Refining a minibinder for a cyanobacterial DNA-binding domain-containing protein

The starting design is a 63-residue, three-helix minibinder modelled against a cyanobacterial DNA-binding domain-containing protein.

Target: MTPEEINKVLDELFGDKITEVSPGSWQINRENLRLLVLLSDDESWVMGLAPMAPVEEAKPFFEDLLESNFEVTQETRYAIHQGVIWVVYRHQLEGLKPEPFAEAIGRLTRLQEEGLTPYFQSQLERQLRMIVEASKAQGQTLEGTLQTLHRFYEEGMMGELSQNAQEREQVLAAWKKQLERLWPEV

Starting design: KETLDELIDWLRDYVFDDDSEGLKSIKKKGEKALKKLRNGEDIDDDEADDIFKYVFYENFLSR

Folding the sequences together gives this model.
């Protein structure tokens, strides 16, 4: 793959949001995307780099991020550097085709856009399953478990909503649906 | 040619800007759904789930 082919792929992906700031360096900057594509000095390899989250925000998910590097991130990877979780792609230009390159850059943008949300959701799911498992082992009912989550809700949500029983019932009914989904699976 | 360090700093600033997605979308969606409830509007199942995630975020992960 040549520098001219790289420029063509990036132009097709990003249009007027791409800026070649110097030979072999392309910035992509738009509202929900910030990405850098770099050639090595000898033009033997290309790198794609996107920041994903501050490391302090990502700490609860380090194991999930490492697990994702096994397969989910494919030709890209998560990495820690200078207080930030990055999504990184690096490949030699020899034998690289435009389509695989475009797929890799596209994956960087999707991983950056998703951020930590999938891992937060996975951790929430795991914790709910642990709560259901513990409740069933103690002989508690689904409704008893919901009351435990309800206390957690009230302790975390101070103010006007806690005084409106009808609006709280609407929220608790939806949470009950989540417990009803999980209860037979544990 | 700008230095690699300057480009890296430009990239890093993205995740510290108010416009970055990260986990901030969970808070924004949850607060939006709560505002609908305060205004007497009905919410759908997705909006109720947004509230649940927000409560979880506020009480378990953001401490």
């Amino acid at each position: 793959m040549t520098p001219e082919e790289i420029n063509k792929v990036l132009d097709e992906l990003f249009g007027d949001k791409i800026t070649e700031v110097s030979p072999g360096s392309w910035q992509i900057n738009r509202e929900n995307l910030r990405l850098l594509v770099l050639l090595s000095d000898d033009e033997s390899w290309v790198m794609g780099l996107a920041p994903m989250a501050p490391v302090e925000e990502a700490k609860p998910f380090f194991e999930d991020l490492l697990e994702s590097n096994f397969e989910v991130t494919q030709e890209t990877r998560y990495a820690i550097h200078q207080g930030v979780i990055w999504v990184v792609y690096r490949h030699q230009l020899e034998g690289l085709k435009p389509e695989p390159f475009a797929e890799a850059i596209g994956r960087l943008t999707r991983l950056q856009e998703e951020g930590l949300t999938p891992y937060f959701q996975s951790q929430l799911e795991r914790q709910l399953r642990m709560i259901v498992e513990a409740s069933k082992a103690q002989g508690q009912t689904l409704e008893g478990t919901l009351q435990t989550l309800h206390r957690f809700y009230e302790e975390g949500m101070m103010g006007e909503l806690s005084q409106n029983a009808q609006e709280r019932e609407q929220v608790l009914a939806a949470w009950k649906k989540q417990l009803e989904r999980l209860w037979p699976e544990v | 040619k700008e230095t690699l360090d300057e480009l890296i700093d430009w990239l890093r600033d993205y995740v510290f800007d108010d416009d970055s997605e990260g986990l901030k979308s969970i808070k924004k969606k949850g607060e939006k759904a709560l505002k609908k409830l305060r205004n007497g509007e009905d919410i759908d199942d997705d909006e109720a789930d947004d509230i649940f995630k927000y409560v979880f975020y506020e009480n378990f992960l953001s401490r």

The binder's first helix and following loop lie on target strands around Arg34, Pro51 and Trp86. Its other helices meet target helices bearing Phe120, Phe152 and Trp175. All structures and binding changes here are computed, and none is confirmed by measurement. Each step modifies the binder, starting from the best design so far.

When alanine in place of Leu37, isoleucine in place of Glu58 and methionine in place of Asn59 are introduced, predicted binding improves. In the third helix, Ile58 finds target Leu161, and Met59 reaches beyond target Phe152 to Tyr153 and Trp175. Nonpolar side chains plausibly suit this greasy surface. Ala37 loses target Glu167. All three are kept.

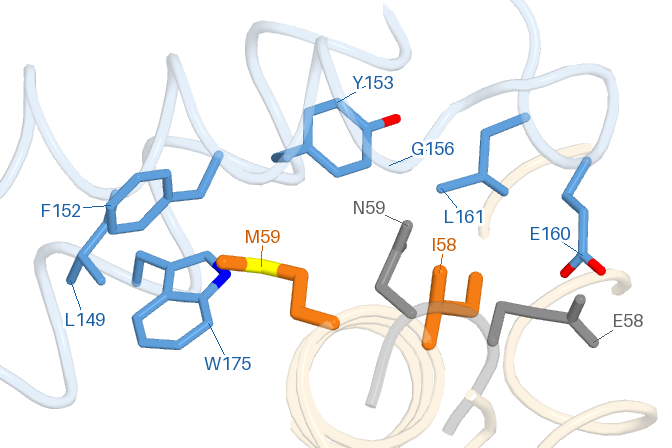
Met59 and Ile58 near target Phe152, Tyr153, Leu161 and Trp175, with old side chains gray, new ones orange and target residues blue. Throughout, dashed lines are the polar contacts of just the one model drawn; the text follows the consensus of the predictions, so the two can differ.

The outcome of isoleucine in place of Asp13, valine in place of Lys24, histidine in place of Leu34 and methionine in place of Arg38 is a predicted loss of binding. His34 adds hydrogen bonds, but losing the second helix's salt bridge from Arg38 to target Glu167 may outweigh them.

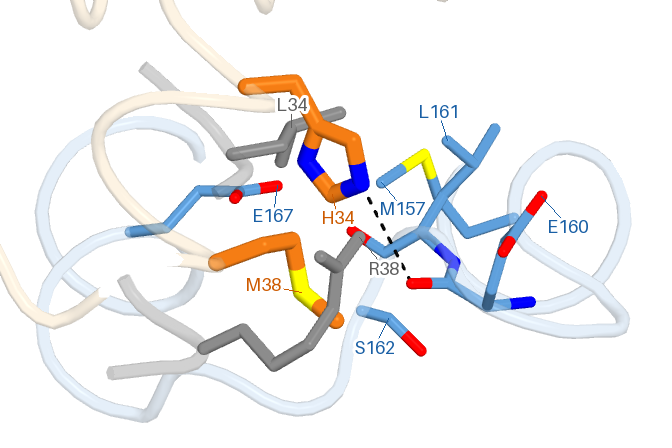
His34 and Met38 near target Glu160, Leu161 and Glu167, with the old binder overlaid on the new pose.

Given glutamate in place of Tyr14, valine in place of Ile26 and leucine in place of Phe56, the binder will likely bind far worse. No reliable pose emerges. Ile26 and Phe56 both lay against target Phe120, which smaller side chains may cover poorly.

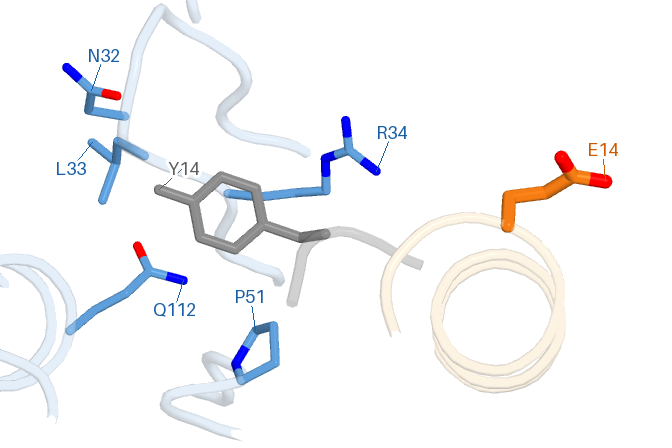
Glu14 overlaid on the earlier pose, near target Asn32, Leu33 and Arg34.

Proline in place of Leu11 and isoleucine in place of Leu61, versus the best design so far: predicted advantage to the variant. Ile61 retains target Phe61 and Phe120. Pro11 gives up extensive packing on the strands, although neighboring Trp10 gains target Leu35 and Leu36. Since proline also tends to disrupt helices, the gain is hard to explain. Both are kept.

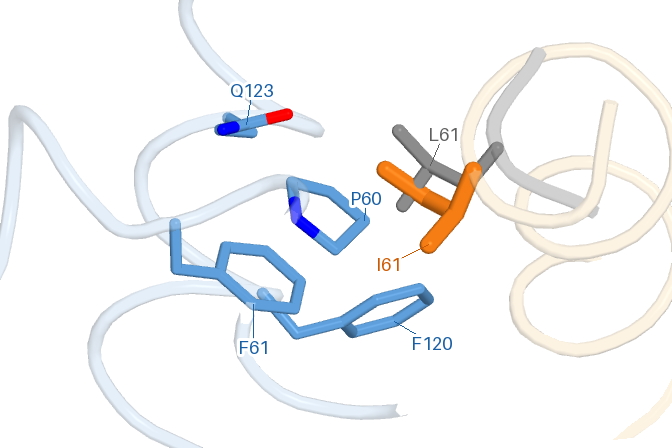
Ile61 near target Pro60, Phe61 and Phe120.

Should the binder carry isoleucine in place of Asn39, lysine in place of Asp49 and valine in place of Ile58, its predicted affinity falls sharply. The model cannot place it confidently. Asp49 paired with target Lys177, which a lysine would probably repel, and valine offers target Leu161 less surface.

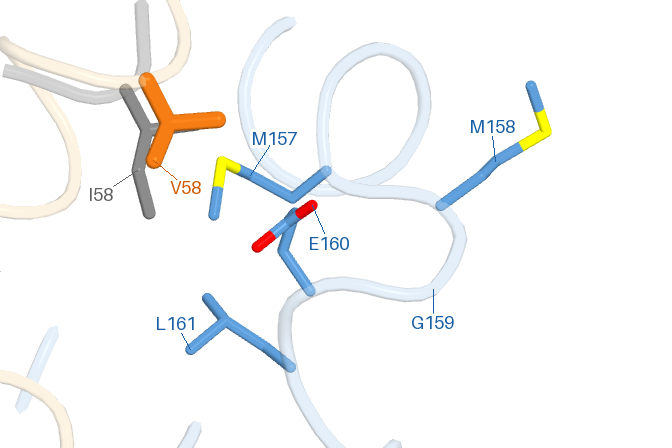
Val58 near target Met158 and Leu161.

With phenylalanine in place of Leu7, serine in place of Asn39 and aspartate in place of Phe56, the binder is expected to bind much worse. Its position becomes uncertain. Leu7 and Asn39 only grazed the target, so suspicion falls on putting a charge where Phe56 met target Phe120 and Leu124.

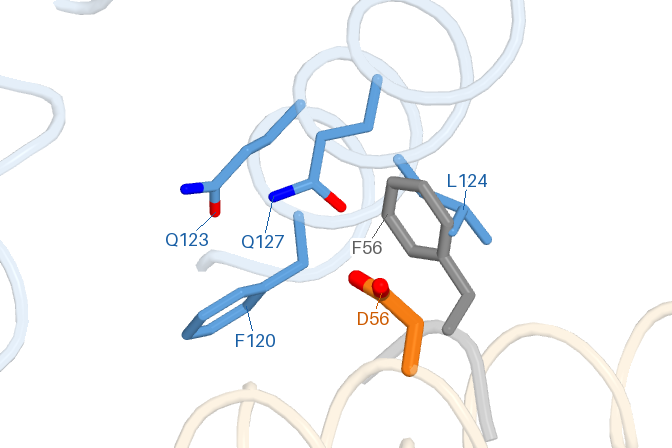
Asp56 near target Phe120, Leu124 and Gln127.

When alanine in place of Leu23, valine in place of Ile26 and glutamate in place of Asp49 are introduced, predicted binding declines steeply, leaving no dependable pose. The first two trim the second helix beside target Phe120. Glutamate keeps the charge facing target Lys177, but its length may not fit.

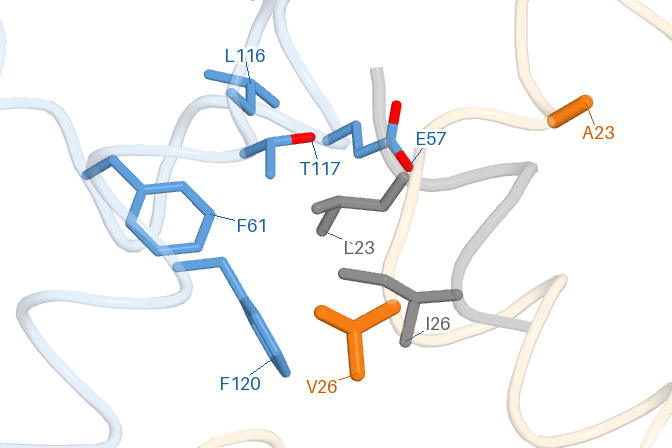
Ala23 and Val26 overlaid on the earlier pose, near target Phe61, Leu116 and Phe120.

The outcome of serine in place of Phe52, glutamine in place of Phe56 and methionine in place of Phe60 is a large predicted loss. No convincing complex forms. The third helix loses three rings that together covered target Phe120, Leu124, Leu128 and Trp175, probably much of its nonpolar anchor.

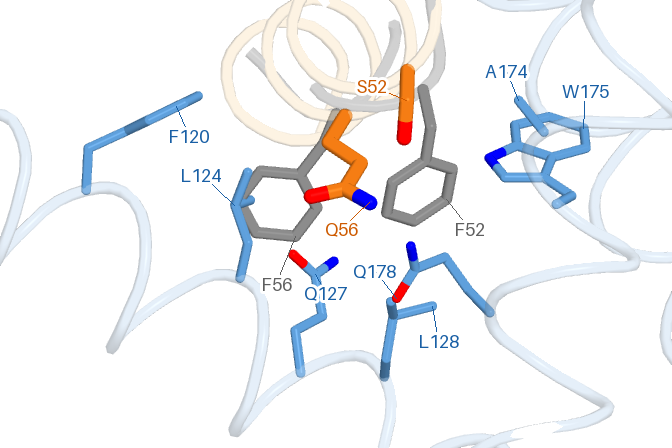
Ser52 and Gln56 near target Phe120, Leu124, Leu128 and Trp175.

Given threonine in place of Leu7 and glutamate in place of Tyr57, the binder will likely bind far worse. Its placement is unresolved. Glutamate is presumably a poor partner for target Phe120, where Tyr57 rested. Leu7 only brushed target Leu38, though threonine could weaken the first helix.

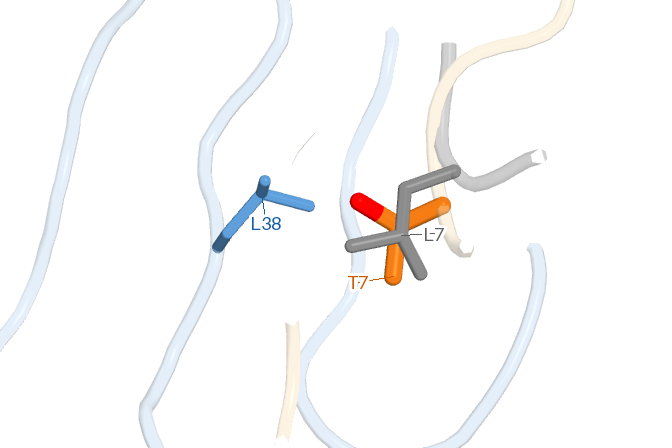
Thr7 near target Leu38.

Valine in place of Arg12, glutamate in place of Tyr14, serine in place of Val15 and asparagine in place of Lys53, versus the best design so far: predicted advantage to the variant. Val12 trades a salt bridge with target Glu56 for packing on Trp86, and Ser15 hydrogen bonds to target Arg34, plausibly suiting each partner. Asn53 stays on target Phe120. Glu14 has no lasting contact, but is tolerated in this setting. All four are kept.

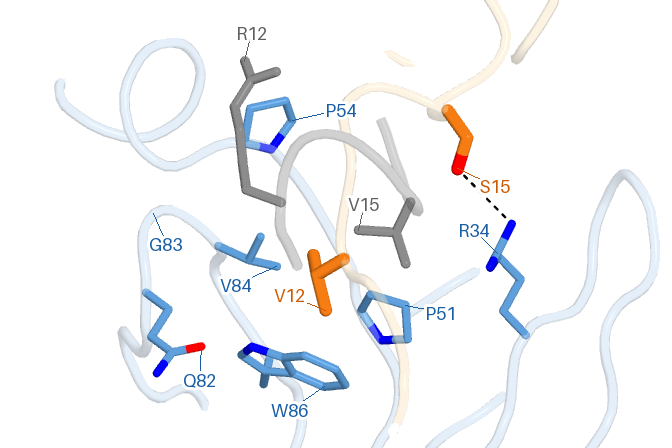
Val12 and Ser15 near target Arg34, Val84 and Trp86.

Should the binder carry asparagine in place of Glu2, leucine in place of Ile8, histidine in place of Phe52 and leucine in place of Tyr57, its predicted affinity falls sharply. No trustworthy pose results. Histidine may be too polar for target Leu124, Leu128 and Trp175, and target Phe120 again loses an aromatic partner.

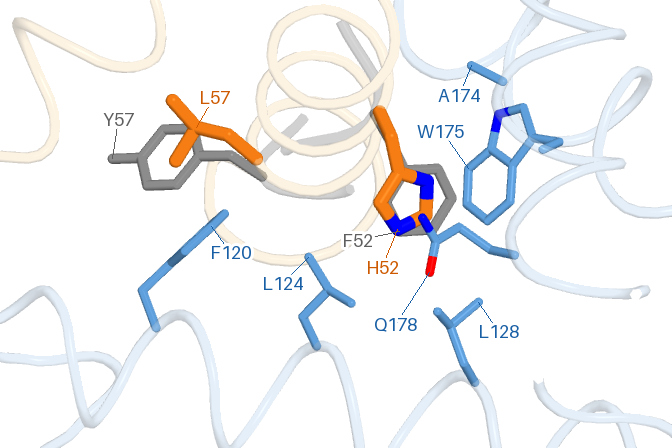
His52 and Leu57 near target Phe120, Leu124 and Trp175.

With threonine in place of Val12, glutamate in place of Asp45, leucine in place of Asp49 and valine in place of Ile51, the binder is expected to bind much worse. The model settles on no clear arrangement. Leucine cannot form a salt bridge with target Lys177, and valine may underfill the space by target Val171 and Ala174.

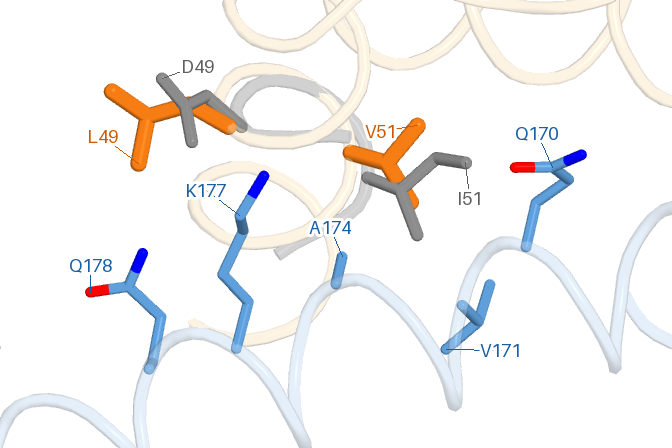
Val51 and Leu49 near target Val171, Ala174 and Lys177.

When asparagine in place of Glu21, methionine in place of Leu34, alanine in place of Arg38 and leucine in place of Ala48 are introduced, predicted binding holds about steady. New packing, by Met34 on target Val171 and Leu48 on target Ala173, Ala174 and Lys177, may offset the lost salt bridge to target Glu167. None is kept.

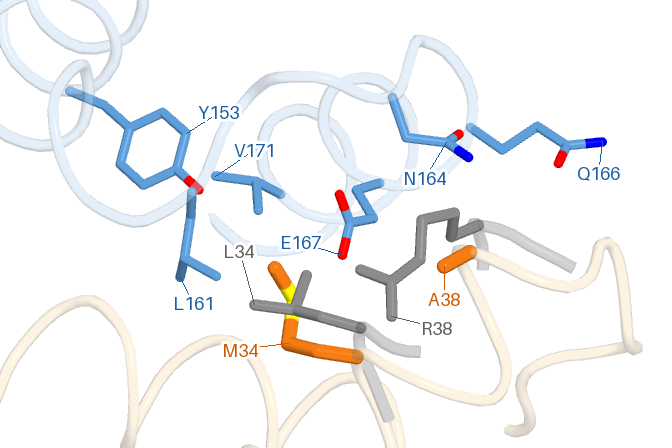
Ala38 and Met34 near target Asn164, Glu167 and Val171.

The outcome of asparagine in place of Lys24, glutamine in place of Ile43 and glutamine in place of Asp49 is a predicted loss. Gln49 swaps the salt bridge with target Lys177 for a hydrogen bond to Gln178. Binder Asp45 takes over the bridge, so contacts explain the decline only partly.

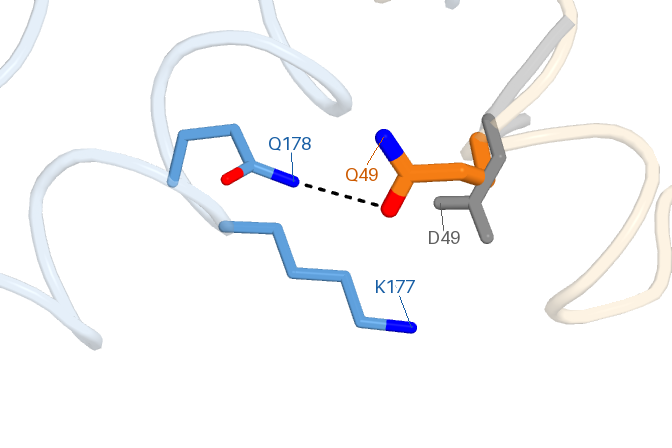
Gln49 near target Lys177 and Gln178.

Given asparagine in place of Ser15, isoleucine in place of Phe16, glutamine in place of Ile26 and serine in place of Ala48, the binder will likely bind far worse. In the loop, Asn15 loses the hydrogen bond to target Arg34, and Ile16 misses target Pro51 and Met52. Gln26 sets a polar group against target Phe120. Any of these could contribute.

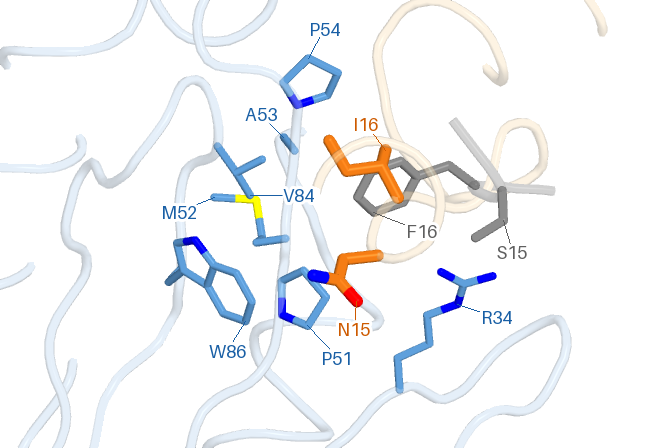
Ile16 and Asn15 near target Arg34, Pro51 and Met52.

Tryptophan in place of Phe16, leucine in place of Lys24 and arginine in place of Leu34, versus the best design so far: a large predicted advantage to the existing design. The variant has no credible pose. Phe16 fitted against target Pro51 through Pro54 and Val84, where tryptophan may be too bulky.

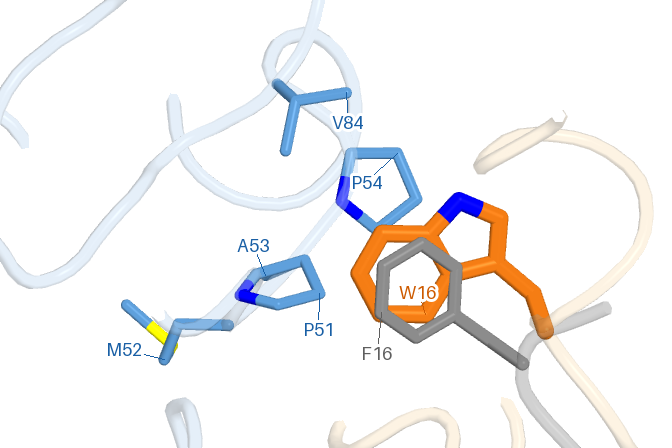
Trp16 near target Pro51, Pro54 and Val84.

Should the binder carry alanine in place of Pro11, isoleucine in place of Leu23 and threonine in place of Val55, its predicted affinity rises. Helix-friendly Ala11 restores packing on target Leu36, Pro51 and Trp86. Thr55, shaped like valine, retains target Leu161 and Val171 while adding a hydrogen bond to Trp175. These gains may outweigh Ile23 losing target Phe61, Leu116 and Phe120. All three are kept.

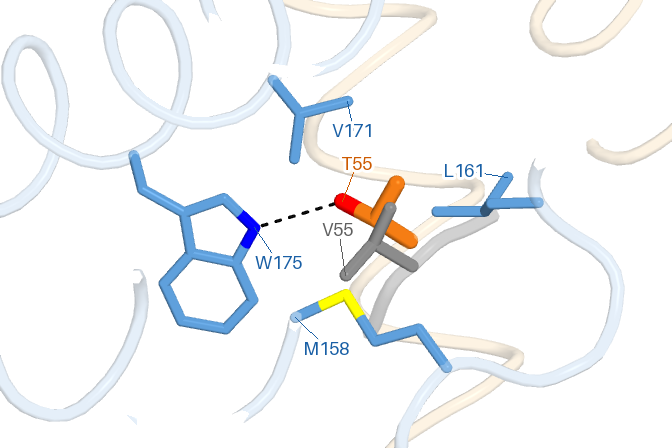
Thr55 near target Leu161, Val171 and Trp175.

With leucine in place of Ser20 and isoleucine in place of Met59, the binder is expected to bind worse. The loop loses its hydrogen bonds from Ser20 to target Glu57. Ile59 gains target Tyr153 but loses Leu149 and Met158, perhaps lacking methionine's flexible reach.

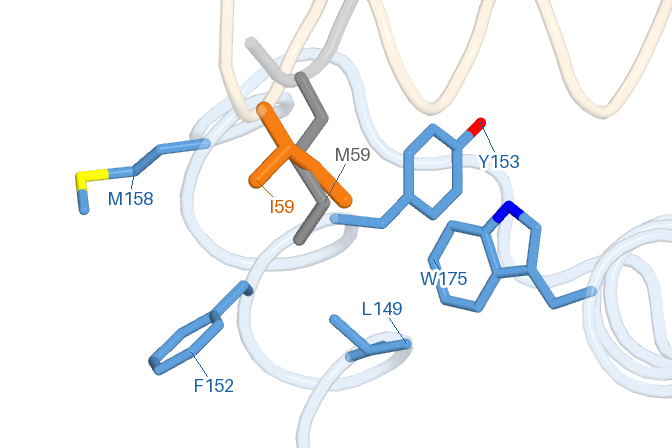
Ile59 near target Leu149, Phe152, Tyr153 and Met158.

The best design overall is predicted to bind far better than the start, with a confidently modelled interface. It carries Ala11, Val12, Glu14, Ser15, Ile23, Ala37, Asn53, Thr55, Ile58, Met59 and Ile61.

Final design: KETLDELIDWAVDESFDDDSEGIKSIKKKGEKALKKARNGEDIDDDEADDIFNYTFYIMFISR

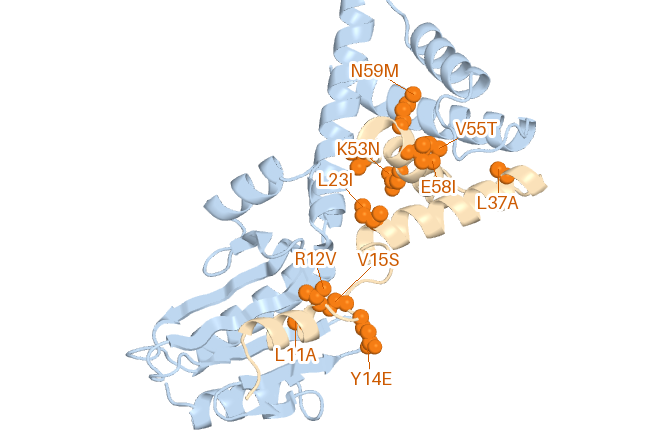
The final complex, with the target pale blue, the binder pale orange and changed side chains as orange spheres.

Because replacements came in groups, individual roles remain inferences. On the target's helices, the predictions favor broad nonpolar coverage: binder Phe52 and Phe56 around target Leu124 and Trp175, binder Ile26 and Tyr57 on target Phe120, and binder Ile58 and Met59 around target Leu161 and Phe152. On the strands, they favor compact Ala11 and Val12 against target Trp86, flanked by the binder's Trp10 and Phe16 rings.

Favored polar residues have specific partners: binder Asp49 with target Lys177, binder Thr55 with target Trp175, and binder Ser20 with target Glu57. Binder Glu14 ends up paired with target Arg34. The predictions argue against shrinking or adding polarity to positions 26, 52, 56 and 57, resizing Phe16, or replacing Asp49, even with glutamate.